Engineer: The target is an OmpA family protein from Burkholderiaceae.

Target sequence: MVIKIEMREKMKSCILLAAFSTFSIFSSQSLAECKGSQNMPGEQISLPFKKNEKSLSPEDAKRLKDWADSMNGKYPIQQWLSIGAYAQPNEYMPDTLSISRGVSIAKLALDDGLVKAPIEIKSHVGSIGNPGSYDDESRSVTLQLSPGCPDNCCDGK

Starting minibinder sequence: MSKLVEVIFFARDKDGIKKFRVVPDKDGDDIIFIIYLDDDDDPYTMEIDKEDLENPAVLREKMEEFLEENGLDDLEVIGPVRVYVDDDDDD

Here is the predicted structure of the unmutated complex.
């Protein structure tokens, strides 16, 4: 079996010709510039809370689980997981409550397998968007996944 | 306008994910993390440079090194989770 190694030595002799051909093969391309976006559009889910609560309903916990499975199935590269957590001013200890909601959702997201990206939680007290509007969306956590692409190039697929 | 107020680490084993309670403490230009792996154990310490607080990859590496140095390399580090609040100052 070692005898077959000498057949590779004759390939080394052809390298001198390949070196001459190296001047001819400048067709090897440098990496092309990305023709698509460097980032994919983000995806998000919003999860409501009842007044003064920091736990999801079983139905919304399932929504988060299904969303997490979908994100992991779609996006092998995940750059950031952003969590916006809200409480209304008329809730009990709303500064603490908004943080608690965000942290509880971060733990559920990790349990559900969203472990590929770093997590940032931004907590707020007040309405989403318009000041003074206090509806169910002001008692919420929104997760936004920012996916990436191989070679930092998303070609629209 | 946002201010970092907390860093949270999680560790995963075969039984699930457990939260490390991390309390930052300043020592001059350095940050000392006081790490509670559970409520019953004495805490551990880990030094973190201020600039590293904003680098999640570095924080994760330091936590992995911490676990290995303390004989806990069967735990998988998950995180960090960085928590920001609105800063009322309009700096």
């Amino acid at each position: 079996m070692v005898i077959k190694i000498e057949m590779r030595e004759k390939m080394k002799s052809c390298i001198l010709l390949a070196a001459f051909s190296t001047f001819s093969i400048f067709s090897s391309q440098s990496l092309a510039e990305c023709k698509g976006s460097q980032n994919m559009p983000g995806e998000q889910i919003s999860l409501p809370f009842k007044k003064n609560e920091k736990s999801l309903s079983p139905e919304d916990a399932k929504r988060l689980k299904d969303w997490a499975d979908s994100m992991n199935g779609k996006y092998p590269i995940q750059q950031w997981l952003s969590i916006g957590a809200y409480a209304q001013p008329n809730e009990y200890m709303p500064d603490t409550l908004s943080i608690s909601r965000g942290v509880s959702i971060a733990k559920l997201a990790l349990d559900d397998g969203l472990v590929k990206a770093p997590i940032e939680i931004k907590s707020h007290v007040g309405s989403i968007g318009n000041p003074g509007s206090y509806d169910d969306e002001s008692r919420s956590v929104t997760l936004q996944l920012s996916p990436g692409c191989p070679d930092n190039c998303c070609d629209g697929k | 306008m946002s201010k970092l107020v907390e860093v949270i680490f999680f560790a995963r084993d075969k039984d699930g994910i457990k939260k490390f309670r991390v309390v930052p403490d300043k020592d001059g230009d350095d940050i000392i993390f006081i790490i509670y792996l559970d409520d019953d154990d004495d805490p551990y310490t880990m030094e973190i440079d201020k600039e590293d607080l904003e680098n999640p990859a570095v924080l994760r590496e330091k936590m992995e090194e911490f676990l290995e140095e303390n004989g806990l390399d069967d735990l998988e580090v998950i995180g960090p989770v960085r928590v920001y609040v609105d800063d009322d100052d309009d700096d």

Analyst: Every structure and effect on binding here is a computational prediction, not a measurement.

Engineer: Is the binder mutant with p.Glu6Asp, p.Ile17Phe, p.Arg82Lys and p.Asp86Asn better, worse or the same as the starting design?

Analyst: Worse, by prediction, so the start remains the baseline. Binder Asn86 loses the hydrogen bond Asp86 makes to target His124, and the shorter Asp6 no longer grazes target Ile99. Phe17 still lies against target Leu110 and Asp111, and Lys82 keeps the backbone hydrogen bonds to target Ile119 and Ile121. The lost bond may matter, but no replacement is isolated.

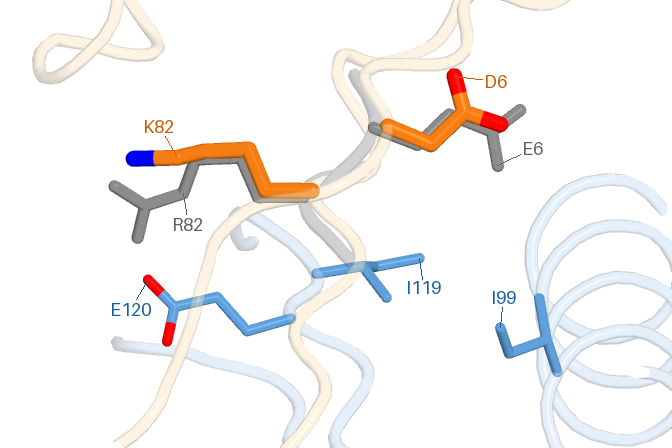
Binder p.Arg82Lys and p.Glu6Asp, with old side chains gray, new ones orange, and target Ile99, Ile119 and Glu120 blue. In every panel, a dashed line is a polar contact in that particular model; the discussion ignores those that don't recur across predictions.

Engineer: Predict the consequence of p.Ile78Val for target engagement.

Analyst: Probably stronger engagement, and this becomes the baseline. On the binder's fifth strand, either side chain meets target Leu110 and Val115. The pose shifts, so losing one carbon may let the binder settle more comfortably, though the unchanged partners offer no clear explanation.

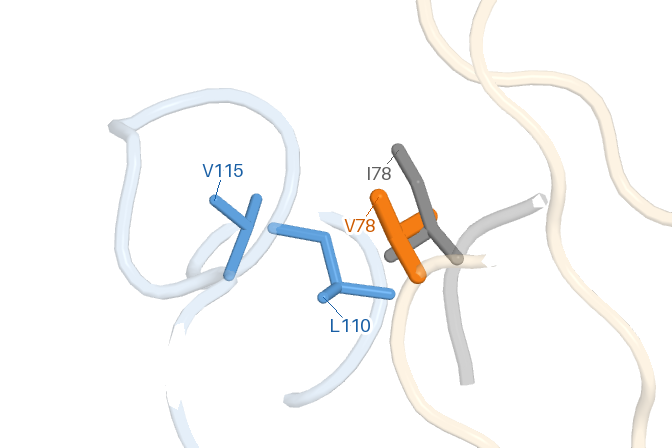
Binder p.Ile78Val beside target Leu110 and Val115.

Engineer: Is p.Ser2Met favourable or unfavourable for binding?

Analyst: Favourable in the prediction, and it is carried forward. Ser2, on the binder's first strand, has no lasting target contact, whereas Met2 rests against target Lys122 and His124. Its long, flexible side chain plausibly covers the lysine's carbon chain and the histidine ring. The gain comes despite the loss of a salt bridge between binder Arg82 and target Glu120.

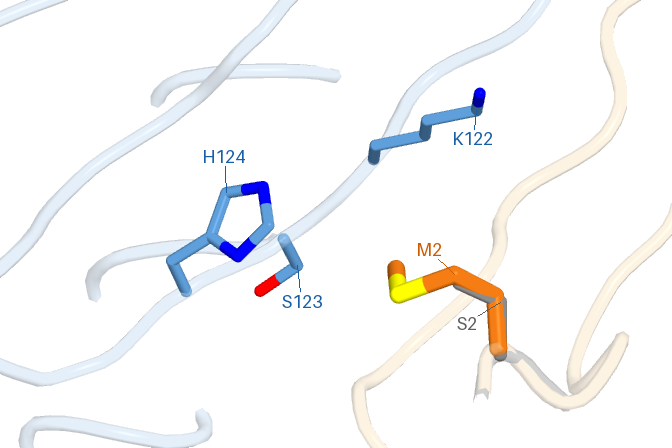
Binder p.Ser2Met with target Lys122, Ser123 and His124.

Engineer: How does a mutant with p.Met2Gln, p.Phe10Ile, p.Val81Asp and p.Tyr84Leu compare with the baseline?

Analyst: It is predicted to be far worse, and is dropped. It cannot be placed reliably on the target, so its contacts are unknown. In the baseline, binder Met2 meets target Lys122 and His124, Phe10 meets target Lys107 and Leu110, and Tyr84 meets target Glu120 and Lys122. Val81 sits against target Ile119 and Ile121, where burying a charge could be costly, but any of these replacements may contribute.

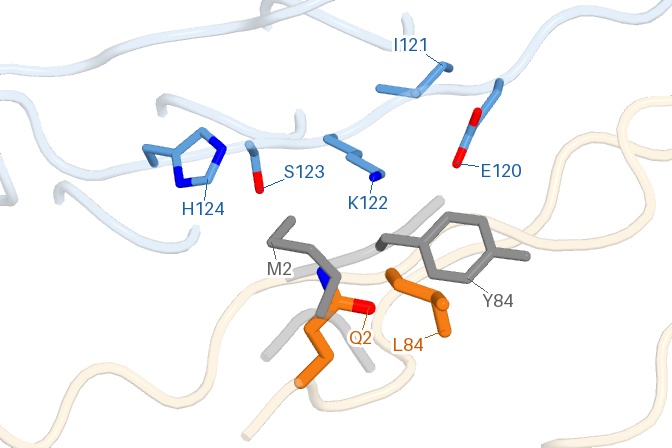
Binder p.Tyr84Leu and p.Met2Gln along target Glu120 to His124.

Engineer: What do p.Pro56Met, p.Val81Lys, p.Tyr84Phe and p.Asp86Ser together do to engagement?

Analyst: Probably much weaker engagement, so the baseline stands. Again no dependable pose emerges. The binder gives up Pro56, which touches target Pro118 from the second helix, along with Tyr84's hydroxyl and Asp86's charge. Position 81 once more brings a charge to a hydrophobic site, making it a suspect, though never tested alone.

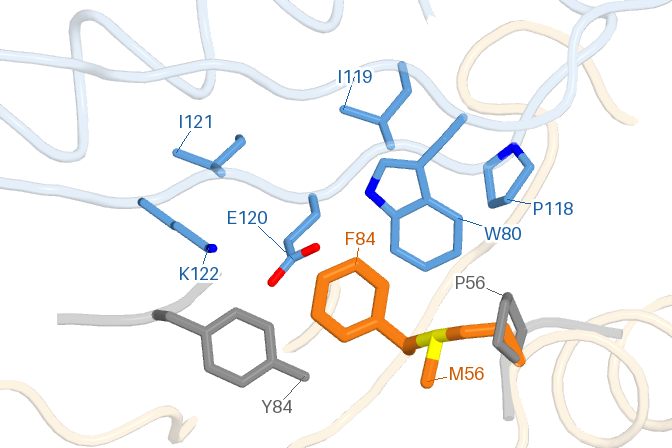
Binder p.Tyr84Phe and p.Pro56Met, overlaid on the earlier pose, with target Trp80 and Pro118 to Lys122.

Engineer: State whether combining p.Ile32Leu, p.Asp39Gly, p.Gly79Met and p.Val81Ala is favourable or unfavourable.

Analyst: Favourable, as modelled, and all four enter the baseline. On the binder's fifth strand, Gly79 only skims the target, while Met79 nestles among target Leu110, Val115, Ala117, Pro118 and Ile119. Ala81 keeps target Ile119 but loses Ile121. Binder positions 32 and 39 have no stable target contact before or after.

The pose shifts: binder Phe10 gains target Ala106, Ile17 gains target Lys107, and Arg82 regains its salt bridge. Meanwhile, binder Val78 loses target Val115, Tyr84 loses target Glu120, and Pro80 loses a backbone hydrogen bond to target Ile119. Filling the hydrophobic patch is a plausible source of the gain, but this mutant alone cannot assign credit.

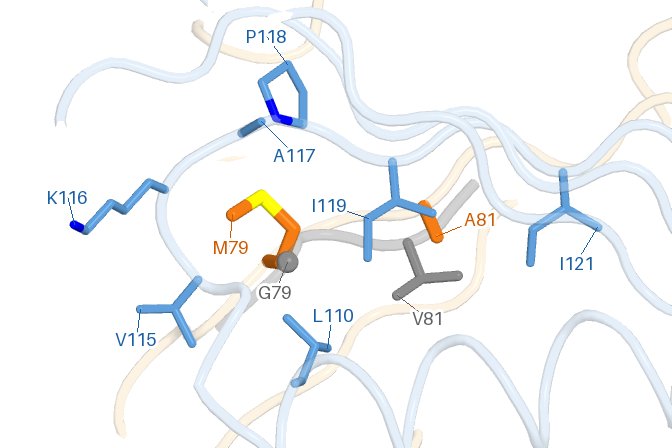
Binder p.Gly79Met and p.Val81Ala with target Leu110, Val115 to Ile119, and Ile121.

Engineer: Is p.Glu65Met better, worse or the same for binding?

Analyst: About the same, by prediction, and it is not kept. Position 65, in the binder's second helix, makes no persistent target contact with either side chain, which probably explains the indifference.

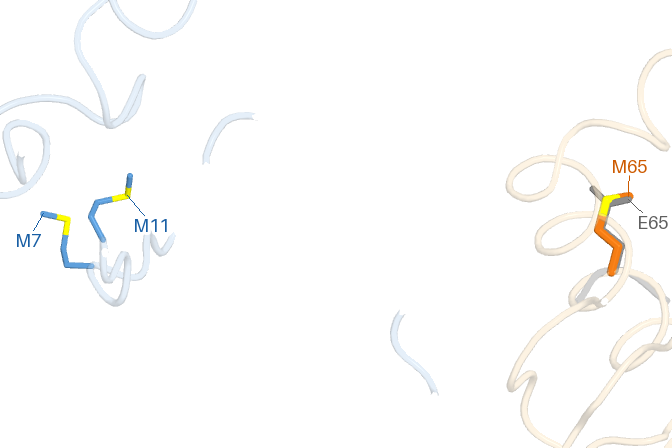
Binder p.Glu65Met with target Met7 and Met11.

Engineer: Predict how p.Arg82Leu affects engagement.

Analyst: Probably much weaker engagement, so Arg82 stays. Binder Leu82 preserves the backbone hydrogen bonds to target Ile119 and Ile121 but cannot form the salt bridge to target Glu120. This suggests that the side chain matters beyond strand pairing. The bridge may not be the whole reason, since p.Ser2Met improves the prediction while losing it.

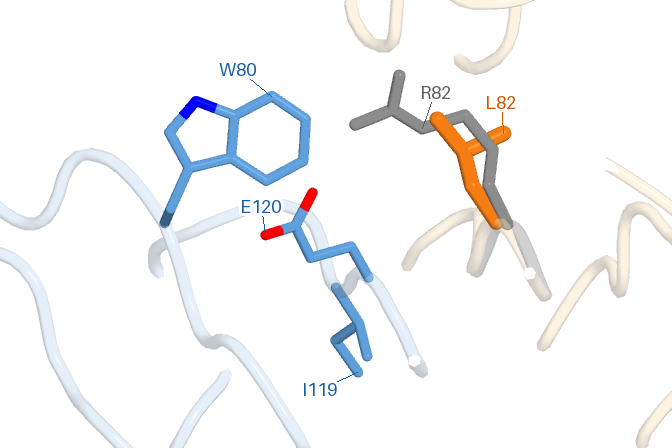
Binder p.Arg82Leu with target Trp80, Ile119 and Glu120.

Engineer: Would p.Phe10Tyr be favourable or unfavourable?

Analyst: Strongly unfavourable in the prediction, and it is discarded. Phe10, on the binder's first strand, lies against Ala106, Lys107 and Leu110 of the target helix; Tyr10 keeps only Leu110. Binder Ile8 also loses target Val103, Ile17 loses target Asp111, and Val78 trades target Leu110 for Val115. The added hydroxyl may be too bulky or polar for this spot, disturbing its neighbours.

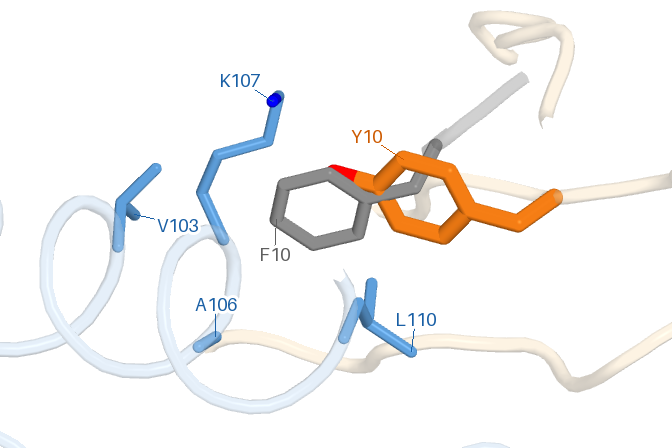
Binder p.Phe10Tyr with target Val103, Ala106, Lys107 and Leu110.

Engineer: How does the mutant with p.Ile17Leu, p.Glu65Asp, p.Pro80Val and p.Asp86Pro compare?

Analyst: Its computed binding is worse, leaving the baseline unchanged. On the binder's second strand, Leu17 keeps target Lys107 and Leu110 but loses Asp111. The pose shifts, and binder Val78 leaves target Leu110, while positions 65 and 86 still offer little or no contact. Gains include a backbone hydrogen bond from binder Val80 to target Ile119 and a salt bridge from binder Arg12 to target Asp111. These apparently do not compensate, and the cause remains unresolved.

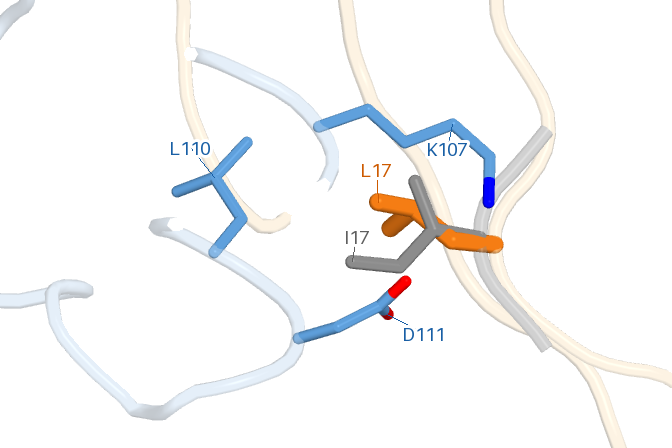
Binder p.Ile17Leu with target Lys107, Leu110 and Asp111.

Engineer: What is the consequence of p.Ile8Leu for engagement?

Analyst: Probably much weaker engagement, so Ile8 remains. Both side chains touch target Val103 from the binder's first strand, and contacts even appear elsewhere, including binder Lys19 against that same valine. The contacts do not explain the result. Isoleucine's branching near the backbone may simply suit this strand better.

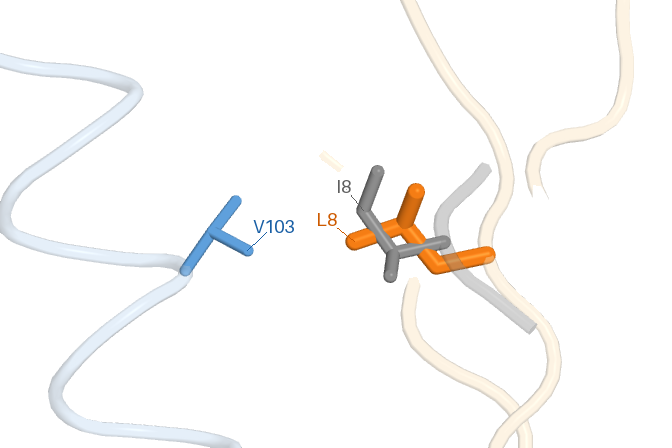
Binder p.Ile8Leu beside target Val103.

Engineer: Are p.Glu6Asp, p.Ile17Val, p.Pro56Thr and p.Glu69Leu together favourable or unfavourable?

Analyst: Strongly unfavourable, as modelled, and none is kept. Binder Val17 retains isoleucine's partners and adds a backbone hydrogen bond to target Asp111. Thr56 still meets target Pro118, Asp6 loses a glancing touch on target Ile99, and position 69 stays out of steady contact. However, binder Met79 loses target Val115 and Ile119. That loosening may matter, but cannot be traced to one replacement.

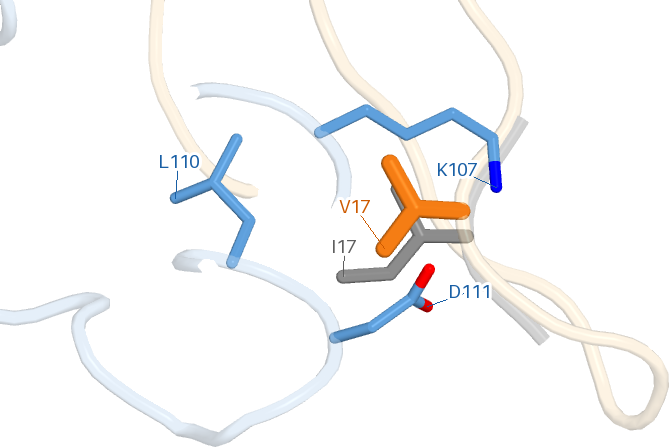
Binder p.Ile17Val, with the old binder overlaid on the new pose, beside target Lys107, Leu110 and Asp111.

Engineer: Is p.Met79Gly better, worse or the same as the baseline?

Analyst: Worse, by prediction, so Met79 stays. Glycine only brushes target Leu110, Ala117 and Pro118, and loses Val115 and Ile119. The pose shifts, and binder Phe10 loses target Ala106, although Val78, Pro80 and Tyr84 recover earlier contacts. This reversal isolates position 79, supporting a contribution from methionine to the earlier combined gain.

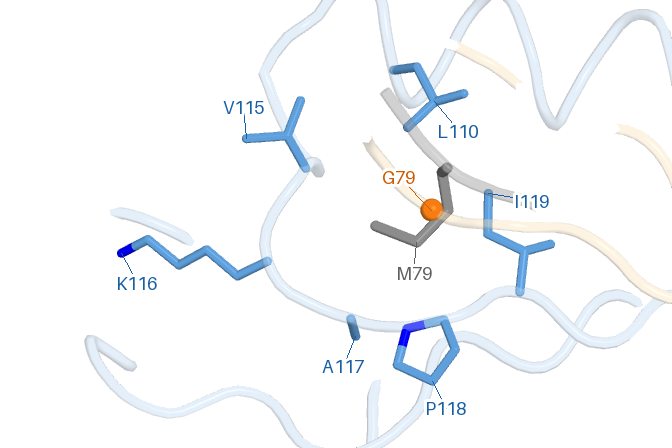
Binder p.Met79Gly with target Leu110 and Val115 to Ile119.

Engineer: Predict the effect of p.Glu61Asn on engagement.

Analyst: Probably no change, and the baseline holds. Neither side chain steadily reaches the target from the binder's second helix. Elsewhere, binder Lys19 gains target Lys107 and Tyr84 gains target Glu120, without evident benefit.

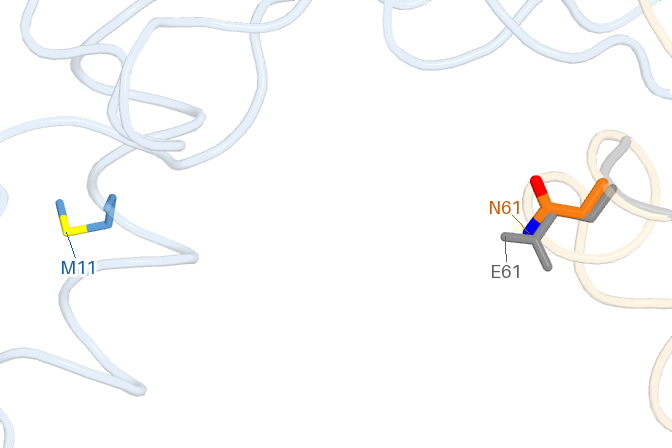
Binder p.Glu61Asn with target Met11.

Engineer: State whether p.Arg82Gly is favourable or unfavourable.

Analyst: It is expected to be strongly unfavourable, and is dropped. Binder Arg82 supplies backbone pairing with target Ile119 and Ile121 plus the bridge to Glu120; with glycine, no trustworthy pose remains. Like leucine, glycine removes the charge, and its flexibility may also unsettle the pairing strand.

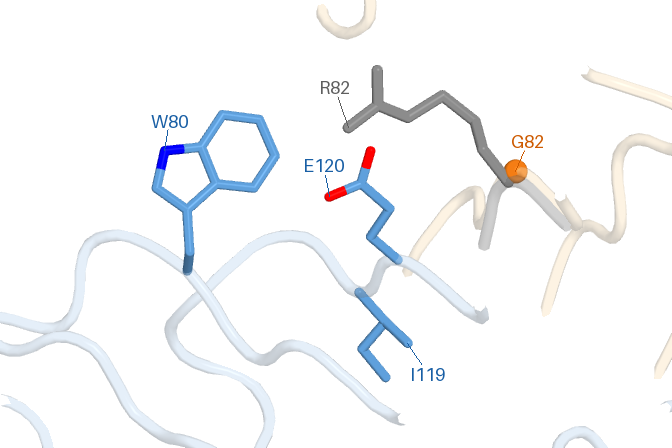
Binder p.Arg82Gly with target Trp80, Ile119 and Glu120.

Engineer: Does p.Met79Ala come out better, worse or the same?

Analyst: Worse in the prediction, so it is not adopted. Of methionine's target partners, binder Ala79 keeps only Leu110. A methyl group seems too short to span the patch, and the contacts recovered by binder Val78, Pro80 and Tyr84 apparently cannot make up for it.

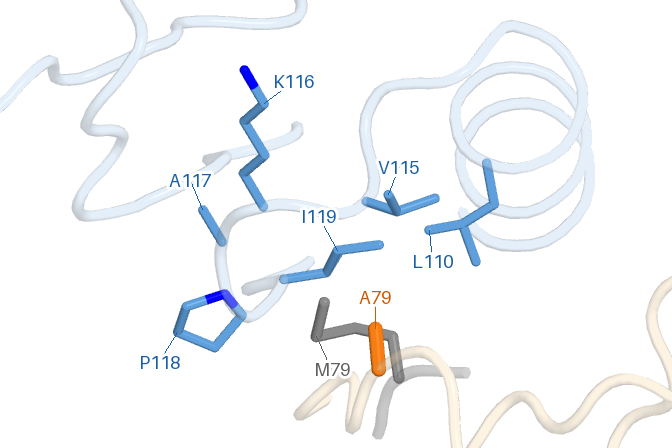
Binder p.Met79Ala with target Leu110 and Val115 to Ile119.

Engineer: What does p.Met79Leu do to engagement?

Analyst: Probably much weaker engagement, so the baseline is retained. Binder Leu79 reaches target Val115, Ala117 and Ile119 but misses Leu110 and Pro118. Lost contact alone cannot explain this, because glycine and alanine touch less yet cost less. Branched leucine may fit awkwardly where unbranched methionine can bend into place.

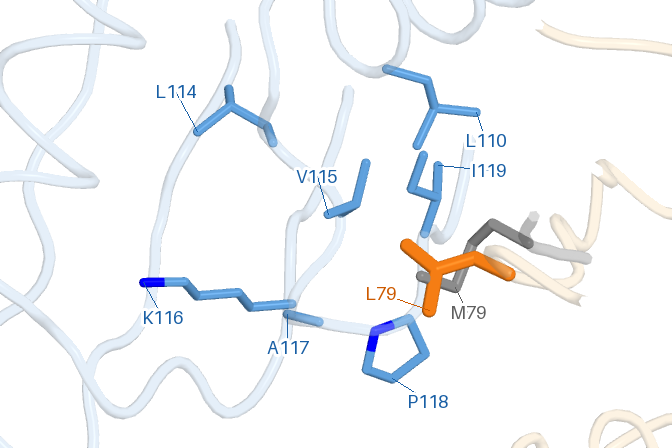
Binder p.Met79Leu with target Leu110 and Leu114 to Ile119.

Engineer: Which design is best overall?

Analyst: The one carrying p.Ser2Met, p.Ile32Leu, p.Asp39Gly, p.Ile78Val, p.Gly79Met and p.Val81Ala. Its predicted binding is far better than the start's, and its interface is modelled with confidence.

Final sequence: MMKLVEVIFFARDKDGIKKFRVVPDKDGDDILFIIYLDGDDDPYTMEIDKEDLENPAVLREKMEEFLEENGLDDLEVVMPARVYVDDDDDD

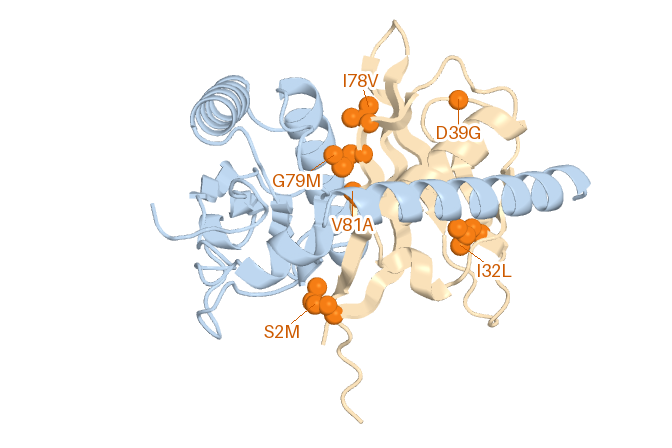
The whole final complex, with the target pale blue, the binder pale orange, and side chains that differ from the start as orange spheres.

Engineer: What does this target want from a binder?

Analyst: The predictions favour a paired strand flanked by closely fitted hydrophobic side chains. The backbones of binder Arg82 and Tyr84 pair with target Ile119, Ile121 and Ser123, with arginine preferred opposite target Glu120. Binder Ile8, Phe10, Ile17, Val78, Val83 and Val85 cover the target helix from Ile99 to Asp111, while Pro56 meets target Pro118. Flexible methionine is favoured at binder position 79, between target Leu110 and the neighbouring loop, and at position 2, against target Lys122 and His124.

On the binder, the predictions disfavour leucine or glycine at 82, tyrosine at 10, leucine at 8, and glycine, alanine or leucine at 79. Position 81 appears best kept small and uncharged, though that evidence comes only from combined replacements. Shape seems to matter as much as hydrophobicity, since even conservative replacements on this face can sharply reduce predicted binding.